Interviewer: The target is a sensor domain-containing protein from Thermomonosporaceae, possibly just one domain of it.

Its sequence is: MTRRILPVLLLATAATASGCGGDGGGPSPASTARAQLGGAGYTAAQLEQALITDLPGYRRAGAPDSGEYGALRSVQHFRQLQRAVKVDRPDCARTDPAAALDAATPAAIVSFTKGGGVSVTETLLSLPDDQAARLVGERTPAGCRTFTTTVGAQKAEHRVVEPPPGTIGQGSRTVGVTTVSGNSHTKTWYVVLRGRRTVTTISLFGPVATRADAEDIARRADEQARRILS

The starting design, an 81-residue minibinder, is: MLYADVTDEDTGRELVVFALFQERFRDKRGRIISRYNAYLLDEDGNVLASMQAEIDESEVEDEDEAIEEIAERVYDKYLNQ

Predicted structure:
């Protein structure tokens, strides 16, 4: 019985999940909206062209991926990890934005890394403006500011902070999560912003990740998207 | 988070290794170590094996090499259970 499996090495940090529920590609989307195909929105190829192409101080983690949201490899891997996660407060898990997003939604994703466990993921979606407004308008429920997740034998505690609404793009939401497992402390900053018929999500993961850095990356992403998309 | 796709040789199943960064520290020999919690999952999200993996940063060039090494270790653990 010799190993003949060659692990396919895919280095993509698509989502900065700390092994935990509540970590997604973005906040909770409106649950019933359907993505428009072709007419009033952007194609996945247009969205891919509108992603950040380089990020100073970072290395791009593989090629961008684009297509229908539910078919993207990083989305499928994130869902697979999410199935392994137990959340001590089930009510906090039921607002998972990744579970509510229409699988046919046009999307593009790119990730960047710079060592020391630091990563950035940009997700760009084509959505009707009313759905985009609802995504940015959602807030962390009061009962979900702290929770515990378990994956296998590993437990992590999470503390959520959500500053007041921001003005990046046509409106933005920033959420910070501090994760503690054993002596380890890590931070994830999510910025969700809207543009015309678009939503952009930035996740910045790292032991010293800051809100300011995540919002600076989000402004860069918004500028790029406005330059490329009409 | 890092991940690598793994094909189970015996069944042909497509598995995945996730490596969740835990901490970075200098050990008492002065080496820079990255520590991960690593999981081998099947398609349904069942945890087939897990381990804590420590990577000497001087022995890998980047995260691509790190996840390749981690995936080999956790898959070896799975096979030897």
């Amino acid at each position: 019985m010799t190993r003949r499996i060659l692990p396919v090495l895919l280095l993509a940090t698509a989502a900065t999940a700390s092994g935990c529920g509540g970590d997604g590609g973005g906040p909770s989307p409106a649950s019933t909206a359907r993505a428009q195909l072709g007419g009033a929105g952007y194609t996945a190829a247009q969205l891919e062209q509108a992603l950040i192409t380089d990020l100073p101080g970072y290395r791009r983690a593989g090629a961008p991926d684009s297509g229908e949201y539910g078919a993207l490899r990083s989305v499928q891997h994130f869902r697979q990890l999410q199935r392994a996660v137990k959340v001590d407060r089930p009510d906090c898990a039921r607002t998972d934005p990744a579970a509510a997003l229409d699988a046919a939604t046009p999307a593009a994703i790119v990730s960047f890394t710079k060592g020391g466990g630091v990563s950035v993921t940009e997700t760009l979606l084509s959505l009707p403006d009313d759905q985009a407004a609802r995504l940015v308008g959602e807030r962390t429920p009061a009962g979900c500011r702290t929770f515990t997740t378990t994956v296998g034998a590993q437990k992590a505690e999470h503390r959520v902070v959500e500053p007041p609404p921001g003005t990046i793009g046509q409106g933005s939401r920033t959420v910070g999560v501090t994760t503690v497992s054993g002596n380890s402390h890590t931070k994830t900053w999510y910025v969700v912003l809207r543009g015309r018929r678009t939503v952009t999500t930035i996740s910045l993961f790292g032991p010293v990740a800051t809100r300011a850095d995540a919002e600076d990356i989000a402004r860069r992403a918004d500028e790029q998207a406005r330059r490329i998309l009409s | 988070m890092l991940y690598a796709d793994v094909t189970d040789e015996d069944t042909g199943r497509e598995l995945v290794v996730f490596a969740l960064f835990q901490e970075r520290f200098r050990d008492k020999r002065g080496r820079i170590i990255s520590r991960y919690n690593a999981y081998l999952l099947d398609e349904d999200g069942n945890v087939l094996a897990s381990m804590q993996a420590e990577i000497d940063e001087s022995e890998v060039e980047d995260e691509d090499e790190a996840i390749e090494e981690i995936a080999e270790r956790v898959y070896d653990k799975y096979l030897n259970q």

What is the site like?

Designer: One side is a target helix carrying R73, H77, Q80, L81 and A84. The other consists of target strands and loops around G116, V151, Q154 and F205. All the structures, and every verdict on binding, come from computation rather than measurement. Each candidate carries binder mutations and is compared with the parent sequence, the best design so far.

Interviewer: Take Y39->G/L41->F. Y39 rests against target V151 and Q154, and L41 against target Q80, L81 and A84. Is the pair tolerated without loss of affinity?

Designer: No, predicted affinity falls. G39 makes no lasting contact, and F41 trades target Q80 for V151. Losing one ring may leave a gap, and adding another may crowd the helix, but their effects can't be separated.

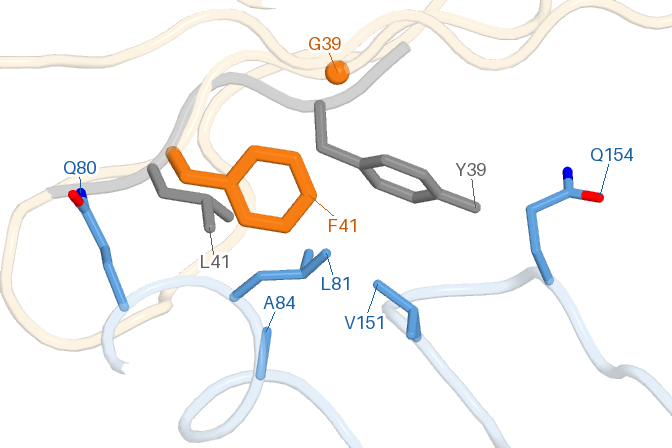
Y39->G/L41->F, with old side chains gray, new ones orange, and target Q80, L81, A84, V151 and Q154 blue. The close-ups each come from a single predicted structure, whose polar contacts are dashed; the text follows the consensus of the predictions, so the two can differ.

Interviewer: In L41->F/D64->P/D76->E, L41 starts on the target helix, D64 forms a salt bridge with target R59, and D76 has no steady partner. Does this help or harm binding?

Designer: It harms predicted binding. F41 again leaves target Q80 for V151, and P64 only grazes the target. The binder shifts, and its E63 also loses a bridge to target R59. Proline may disturb the binder's helix, though F41 is also suspect.

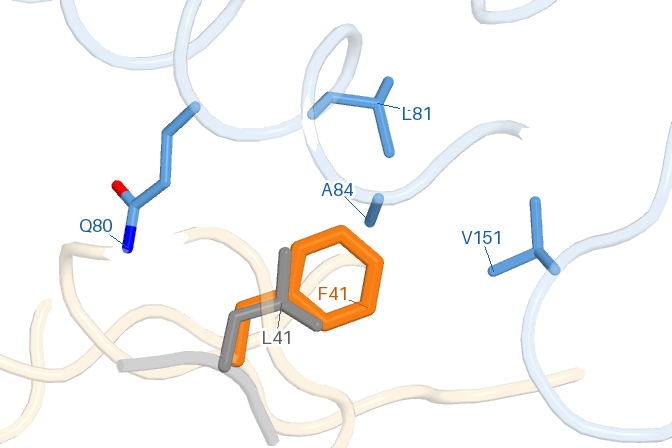
L41->F beside target Q80, L81, A84 and V151.

Interviewer: A4->E/D64->N changes A4, which has no stable contact, and that same bridging aspartate. Does it bring stronger binding?

Designer: No, modelled binding matches the parent sequence. In a shifted pose, E4 and N64 both engage target R4, while binder F21 leaves target G116 and P207. The gains and losses may cancel.

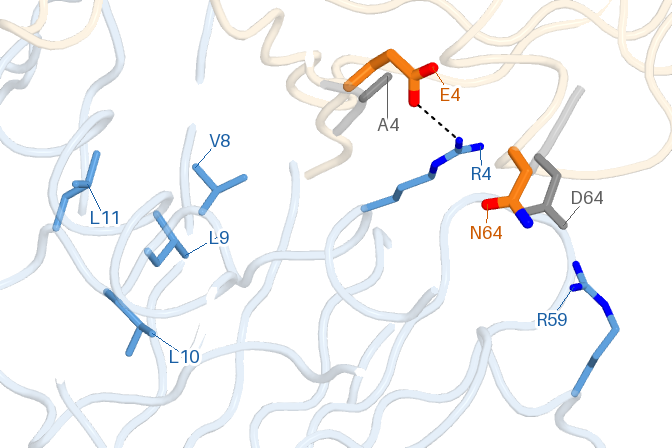
A4->E/D64->N with target R4, R59 and V8 through L11.

Interviewer: Imagine Q22->M/Y39->F/E68->V. Q22 touches target S184, Y39 lies on target V151 and Q154, and E68 is unengaged. How would affinity compare?

Designer: It is predicted to be comparable. M22 keeps a backbone hydrogen bond to target S184 and adds S181, F39 keeps the tyrosine's partners, and V68 meets target I5. Preserving the backbone bond and the ring probably makes these changes mild.

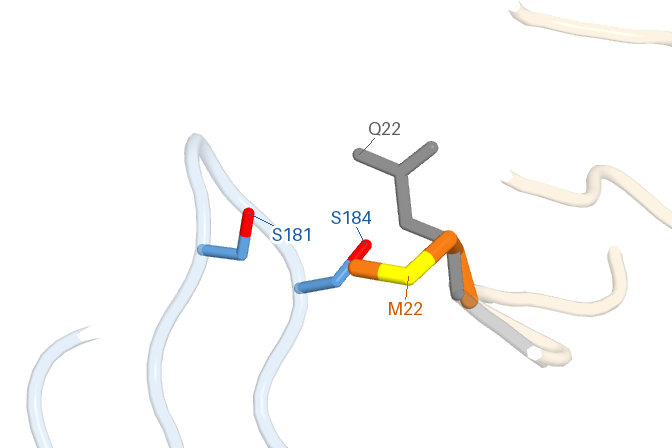
Q22->M beside target S181 and S184.

Interviewer: With L41->Y/D42->E/E68->M, the old L41 sits on the target helix, D42 has a backbone hydrogen bond to target Q80, and E68 is free. Is that tolerated?

Designer: No, computed affinity drops sharply. The pose moves, Y41 misses target L81, and neither E42 nor M68 holds a contact. A larger, more polar ring may fit poorly here and displace the neighboring backbone, although E42 could contribute.

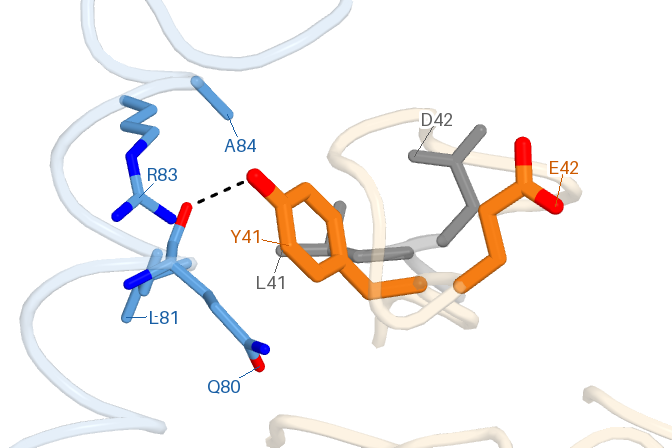
L41->Y/D42->E with target Q80, L81, R83 and A84.

Interviewer: Tell me plainly whether M1->H/A4->M/Y39->N helps or harms. M1 touches target L81, A4 has no partner, and Y39 covers target V151 and Q154.

Designer: Neither, really, in the prediction. The binder repositions, with H1 against target L6 and F205, M4 against target T2, and N39 still on target V151. A ring at binder position 39 seems dispensable here, perhaps because the new contacts compensate.

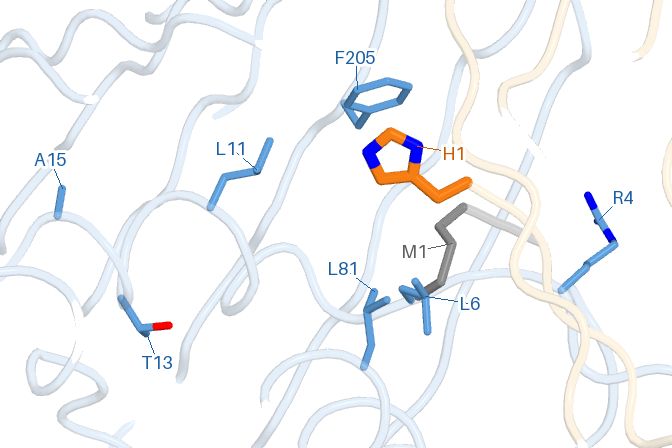
M1->H among target residues including L6, L81 and F205.

Interviewer: L41->F/D44->Y replaces the leucine on the target helix and an aspartate that brushes target R83. Does binding strengthen?

Designer: No, it is predicted to weaken greatly. F41 keeps the leucine's partners and Y44 finds none. Binder E43 loses its backbone hydrogen bond to target R83, and binder E63 its bridge to target R59. The added bulk may distort the binder's loop.

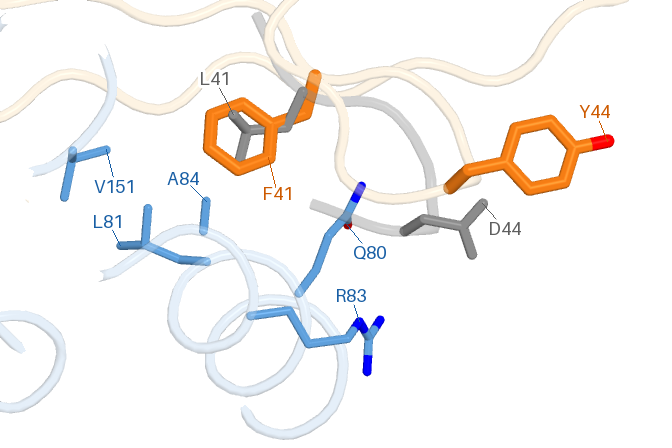
L41->F/D44->Y near target Q80, L81, R83 and A84.

Interviewer: Suppose the change is T7->V/E9->K/Y39->F. Of these, only Y39 has steady partners, target V151 and Q154. Where does affinity land?

Designer: Expected affinity is roughly unchanged. V7 and K9 stay out of the interface, and F39 keeps both partners, suggesting that the tyrosine hydroxyl adds little.

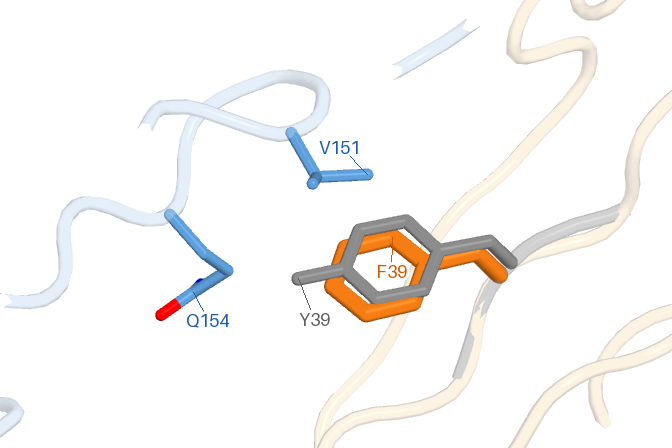
Y39->F beside target V151 and Q154.

Interviewer: In E63->V/Y75->M, E63 bridges to target R59 and hydrogen-bonds to the target's G115 backbone, while Y75 is unengaged. Is affinity preserved?

Designer: Yes, predicted affinity holds. V63 merely skims target P7 and T113, but the pose adjusts and binder D62 pairs with target R59. A neighboring acid can apparently stand in.

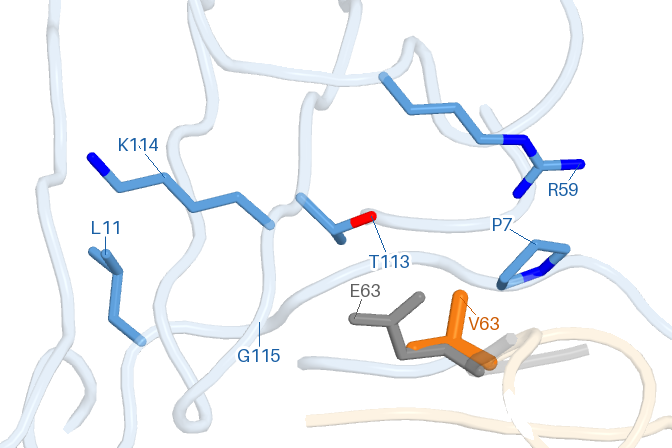
E63->V with target P7, R59, T113 and G115.

Interviewer: Consider L2->M/F18->Q/Y39->H. L2 has no stable contact, F18 lies against target H77 and L81, and Y39 against target V151 and Q154. Help or harm?

Designer: Substantial harm to modelled binding. Q18 loses target H77, M2 makes only glancing contacts, and H39 keeps target V151 while hydrogen-bonding to Q154. Replacing a hydrophobic ring with an amide against the helix is a plausible cause, though it isn't isolated.

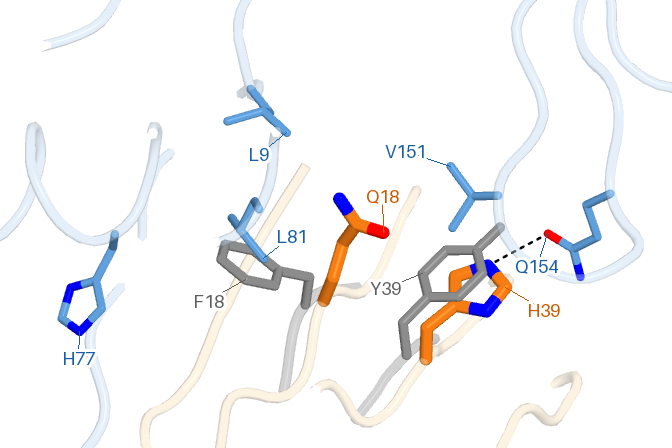
F18->Q/Y39->H with target H77, L81, V151 and Q154.

Interviewer: A4->G/E23->F/I67->R changes residues with no steady contact, beyond E23 brushing target S184. Does stronger binding result?

Designer: No, predicted binding weakens. F23 reaches target N183 and R67 reaches target I5, but G4 hardly engages and binder F21 loses target F205. The contacts don't clearly explain the result; glycine might loosen the binder's strand.

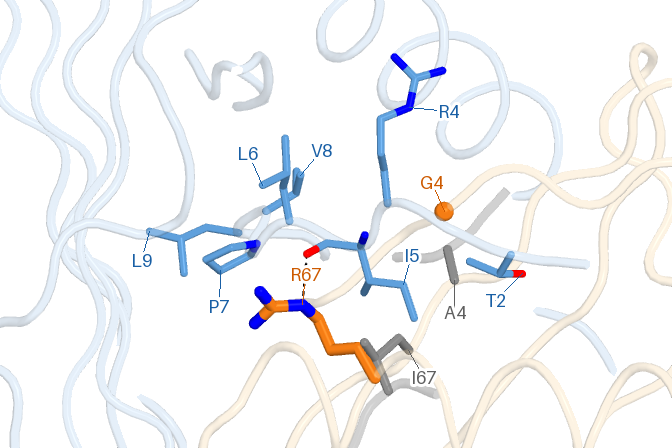
A4->G/I67->R near target T2, R4 and I5.

Interviewer: Picture E23->V/L79->V, where E23 only skims target S184 and L79 has no target partner. How does it compare?

Designer: Computed affinity is about the same. V23 skims the same serine and V79 remains unengaged, so these positions probably contribute little to the interface.

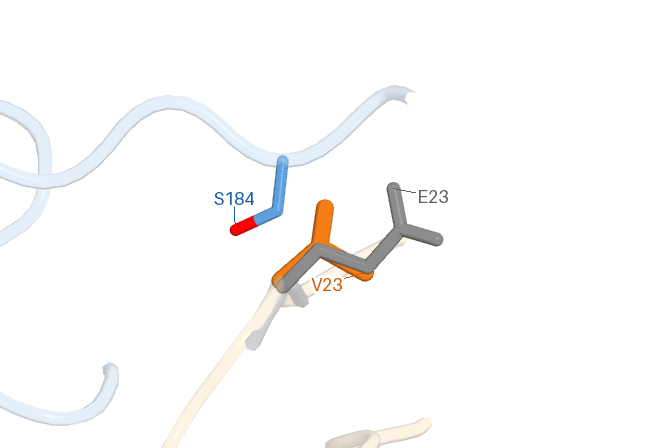
E23->V beside target S184.

Interviewer: In D5->W/Q22->T/Y39->M, D5 has a salt bridge to target R73 and a hydrogen bond to target H77. Q22 meets target S184, and Y39 target V151 and Q154. Are these tolerated?

Designer: No, predicted affinity declines as the pose shifts. W5 lies against target T2, R4, R73 and H77 without the aspartate's polar bonds. T22 loses the backbone bond to target S184, and M39 loses target Q154. Extra surface may be a poor substitute for matched polar interactions.

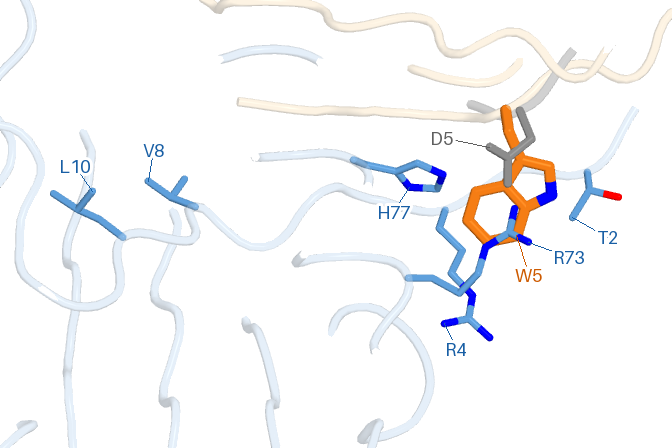
D5->W with target T2, R4, R73 and H77.

Interviewer: For V16->T/Y39->F/S50->Q, V16 rests on target H77 and Q80, Y39 on target V151 and Q154, and S50 has no partner. Does this help or harm?

Designer: It helps predicted binding, and becomes the parent sequence. In a shifted pose, T16 stays on target H77 and hydrogen-bonds to Q80, while Q50 bonds to the target's A153 backbone. Threonine adds a hydroxyl to valine's shape, and glutamine reaches farther than serine. F39 keeps its partners and appears in earlier neutral candidates, so the new bonds are the likelier explanation.

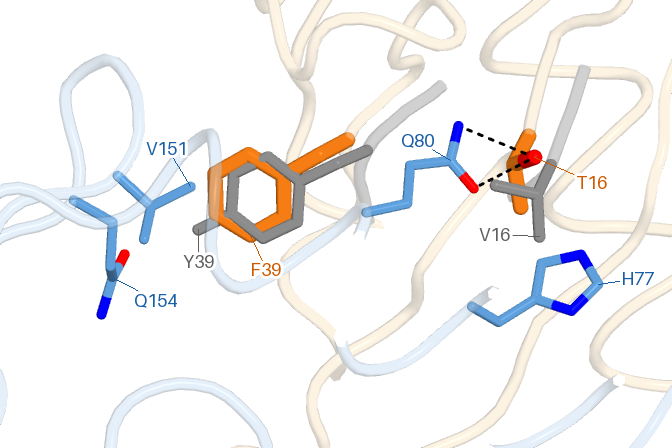
V16->T/Y39->F with target H77, Q80, V151 and Q154.

Interviewer: On that parent sequence, M1 touches target A14 and L81, and E9 is free. Does M1->S/E9->R strengthen binding?

Designer: No, modelled binding stays level. Neither new residue holds a contact, though binder E63 gains a hydrogen bond to target T113. The terminal methionine seems to matter little.

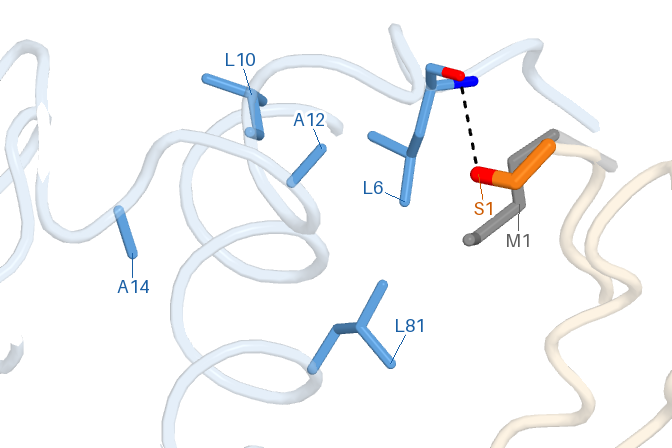
M1->S near target residues including A14 and L81.

Interviewer: Imagine D5->A/T16->N. D5 bonds to target R73 and H77, and T16 engages target H77 and Q80. How would affinity compare?

Designer: It is predicted to be much lower. A5 loses both polar bonds, and N16 keeps its bond to target Q80 but leaves H77. The binder moves, and its D42 loses the backbone bond to target Q80. Together, the mutations probably loosen the hold along the helix.

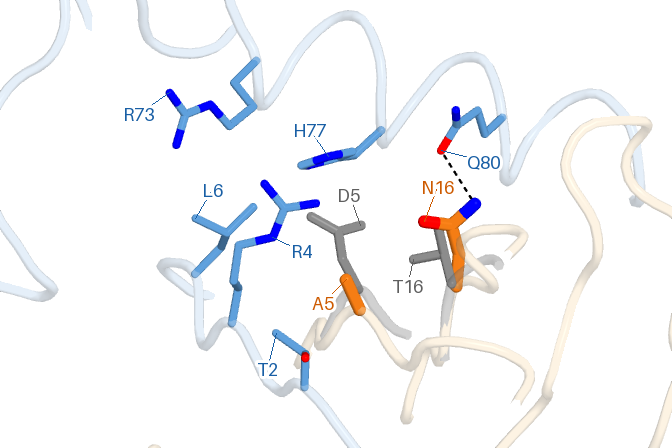
D5->A/T16->N with target R73, H77 and Q80.

Interviewer: D5->E/F21->T/E68->I changes that same aspartate, the unengaged E68, and F21, which covers target G116, G117 and P207. Is affinity retained?

Designer: No, computed affinity falls. E5 preserves both polar bonds and I68 finds no partner. T21 touches target F205 but gives up the glycines and proline. Lost ring coverage is a likely cause, though the longer acid could also carry a cost.

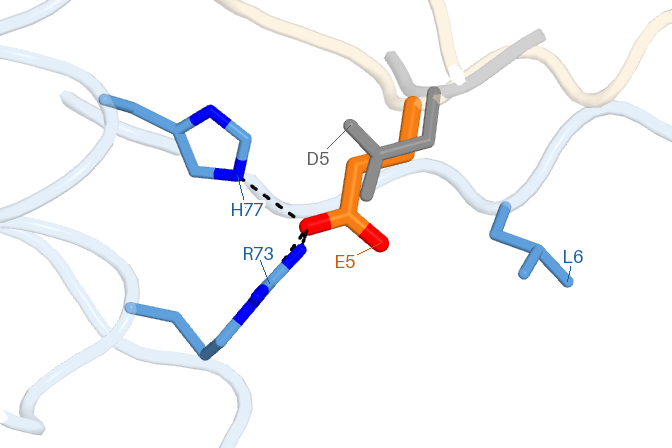
D5->E beside target L6, R73 and H77.

Interviewer: In F21->W/D64->E, F21 starts on target G116, G117 and P207, while D64 now has no steady contact. Does it help or harm?

Designer: It helps predicted binding, and both mutations are kept. W21 retains those partners and adds target T186 and F205. Binder L20 also meets target F205, and binder D62 takes over from E63 in bridging to target R59. E64 stays unengaged, so the likelier contributor is tryptophan, whose broad ring can lie over the backbone that glycines leave exposed.

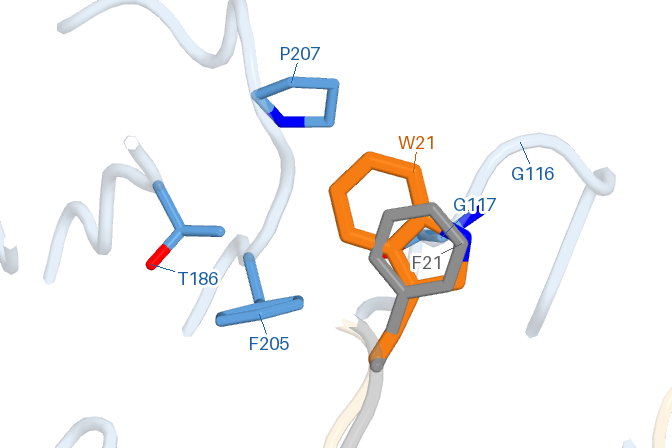
F21->W with target G116, G117, T186, F205 and P207.

Interviewer: Which design is best overall?

Designer: The one carrying V16->T/F21->W/Y39->F/S50->Q/D64->E. It is predicted to bind far better than the starting design, with a confidently modelled interface.

Its sequence is: MLYADVTDEDTGRELTVFALWQERFRDKRGRIISRYNAFLLDEDGNVLAQMQAEIDESEVEDEEEAIEEIAERVYDKYLNQ

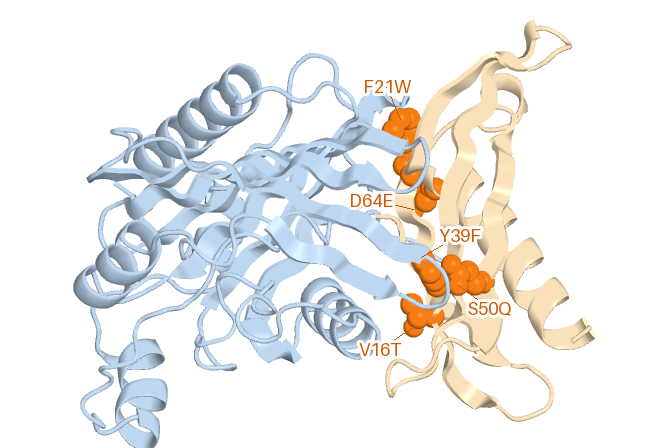
The whole final complex, with the target pale blue, the binder pale orange, and side chains that differ from the start as orange spheres.

Interviewer: What does this target want from a binder?

Designer: Along the target helix, the predictions favor binder D5 for target R73 and H77, a small hydrogen-bonding T16 for target Q80, an aromatic F18 over target H77 and L81, and L41 against target L81 and A84. They also favor keeping the backbone bonds from binder positions 42 and 43 to target Q80 and R83.

Across the strands and loops, they favor a broad aromatic at binder position 21, phenylalanine or tyrosine at 39, and a glutamine at 50 that reaches the target's A153 backbone. An acid near target R59 fits, but its exact position seems flexible.

They disfavor aromatics at binder position 41, smaller polar replacements for the rings at 18 and 21, and removing the acid at 5. Since these mutations all arrive in combinations, each preference remains an inference.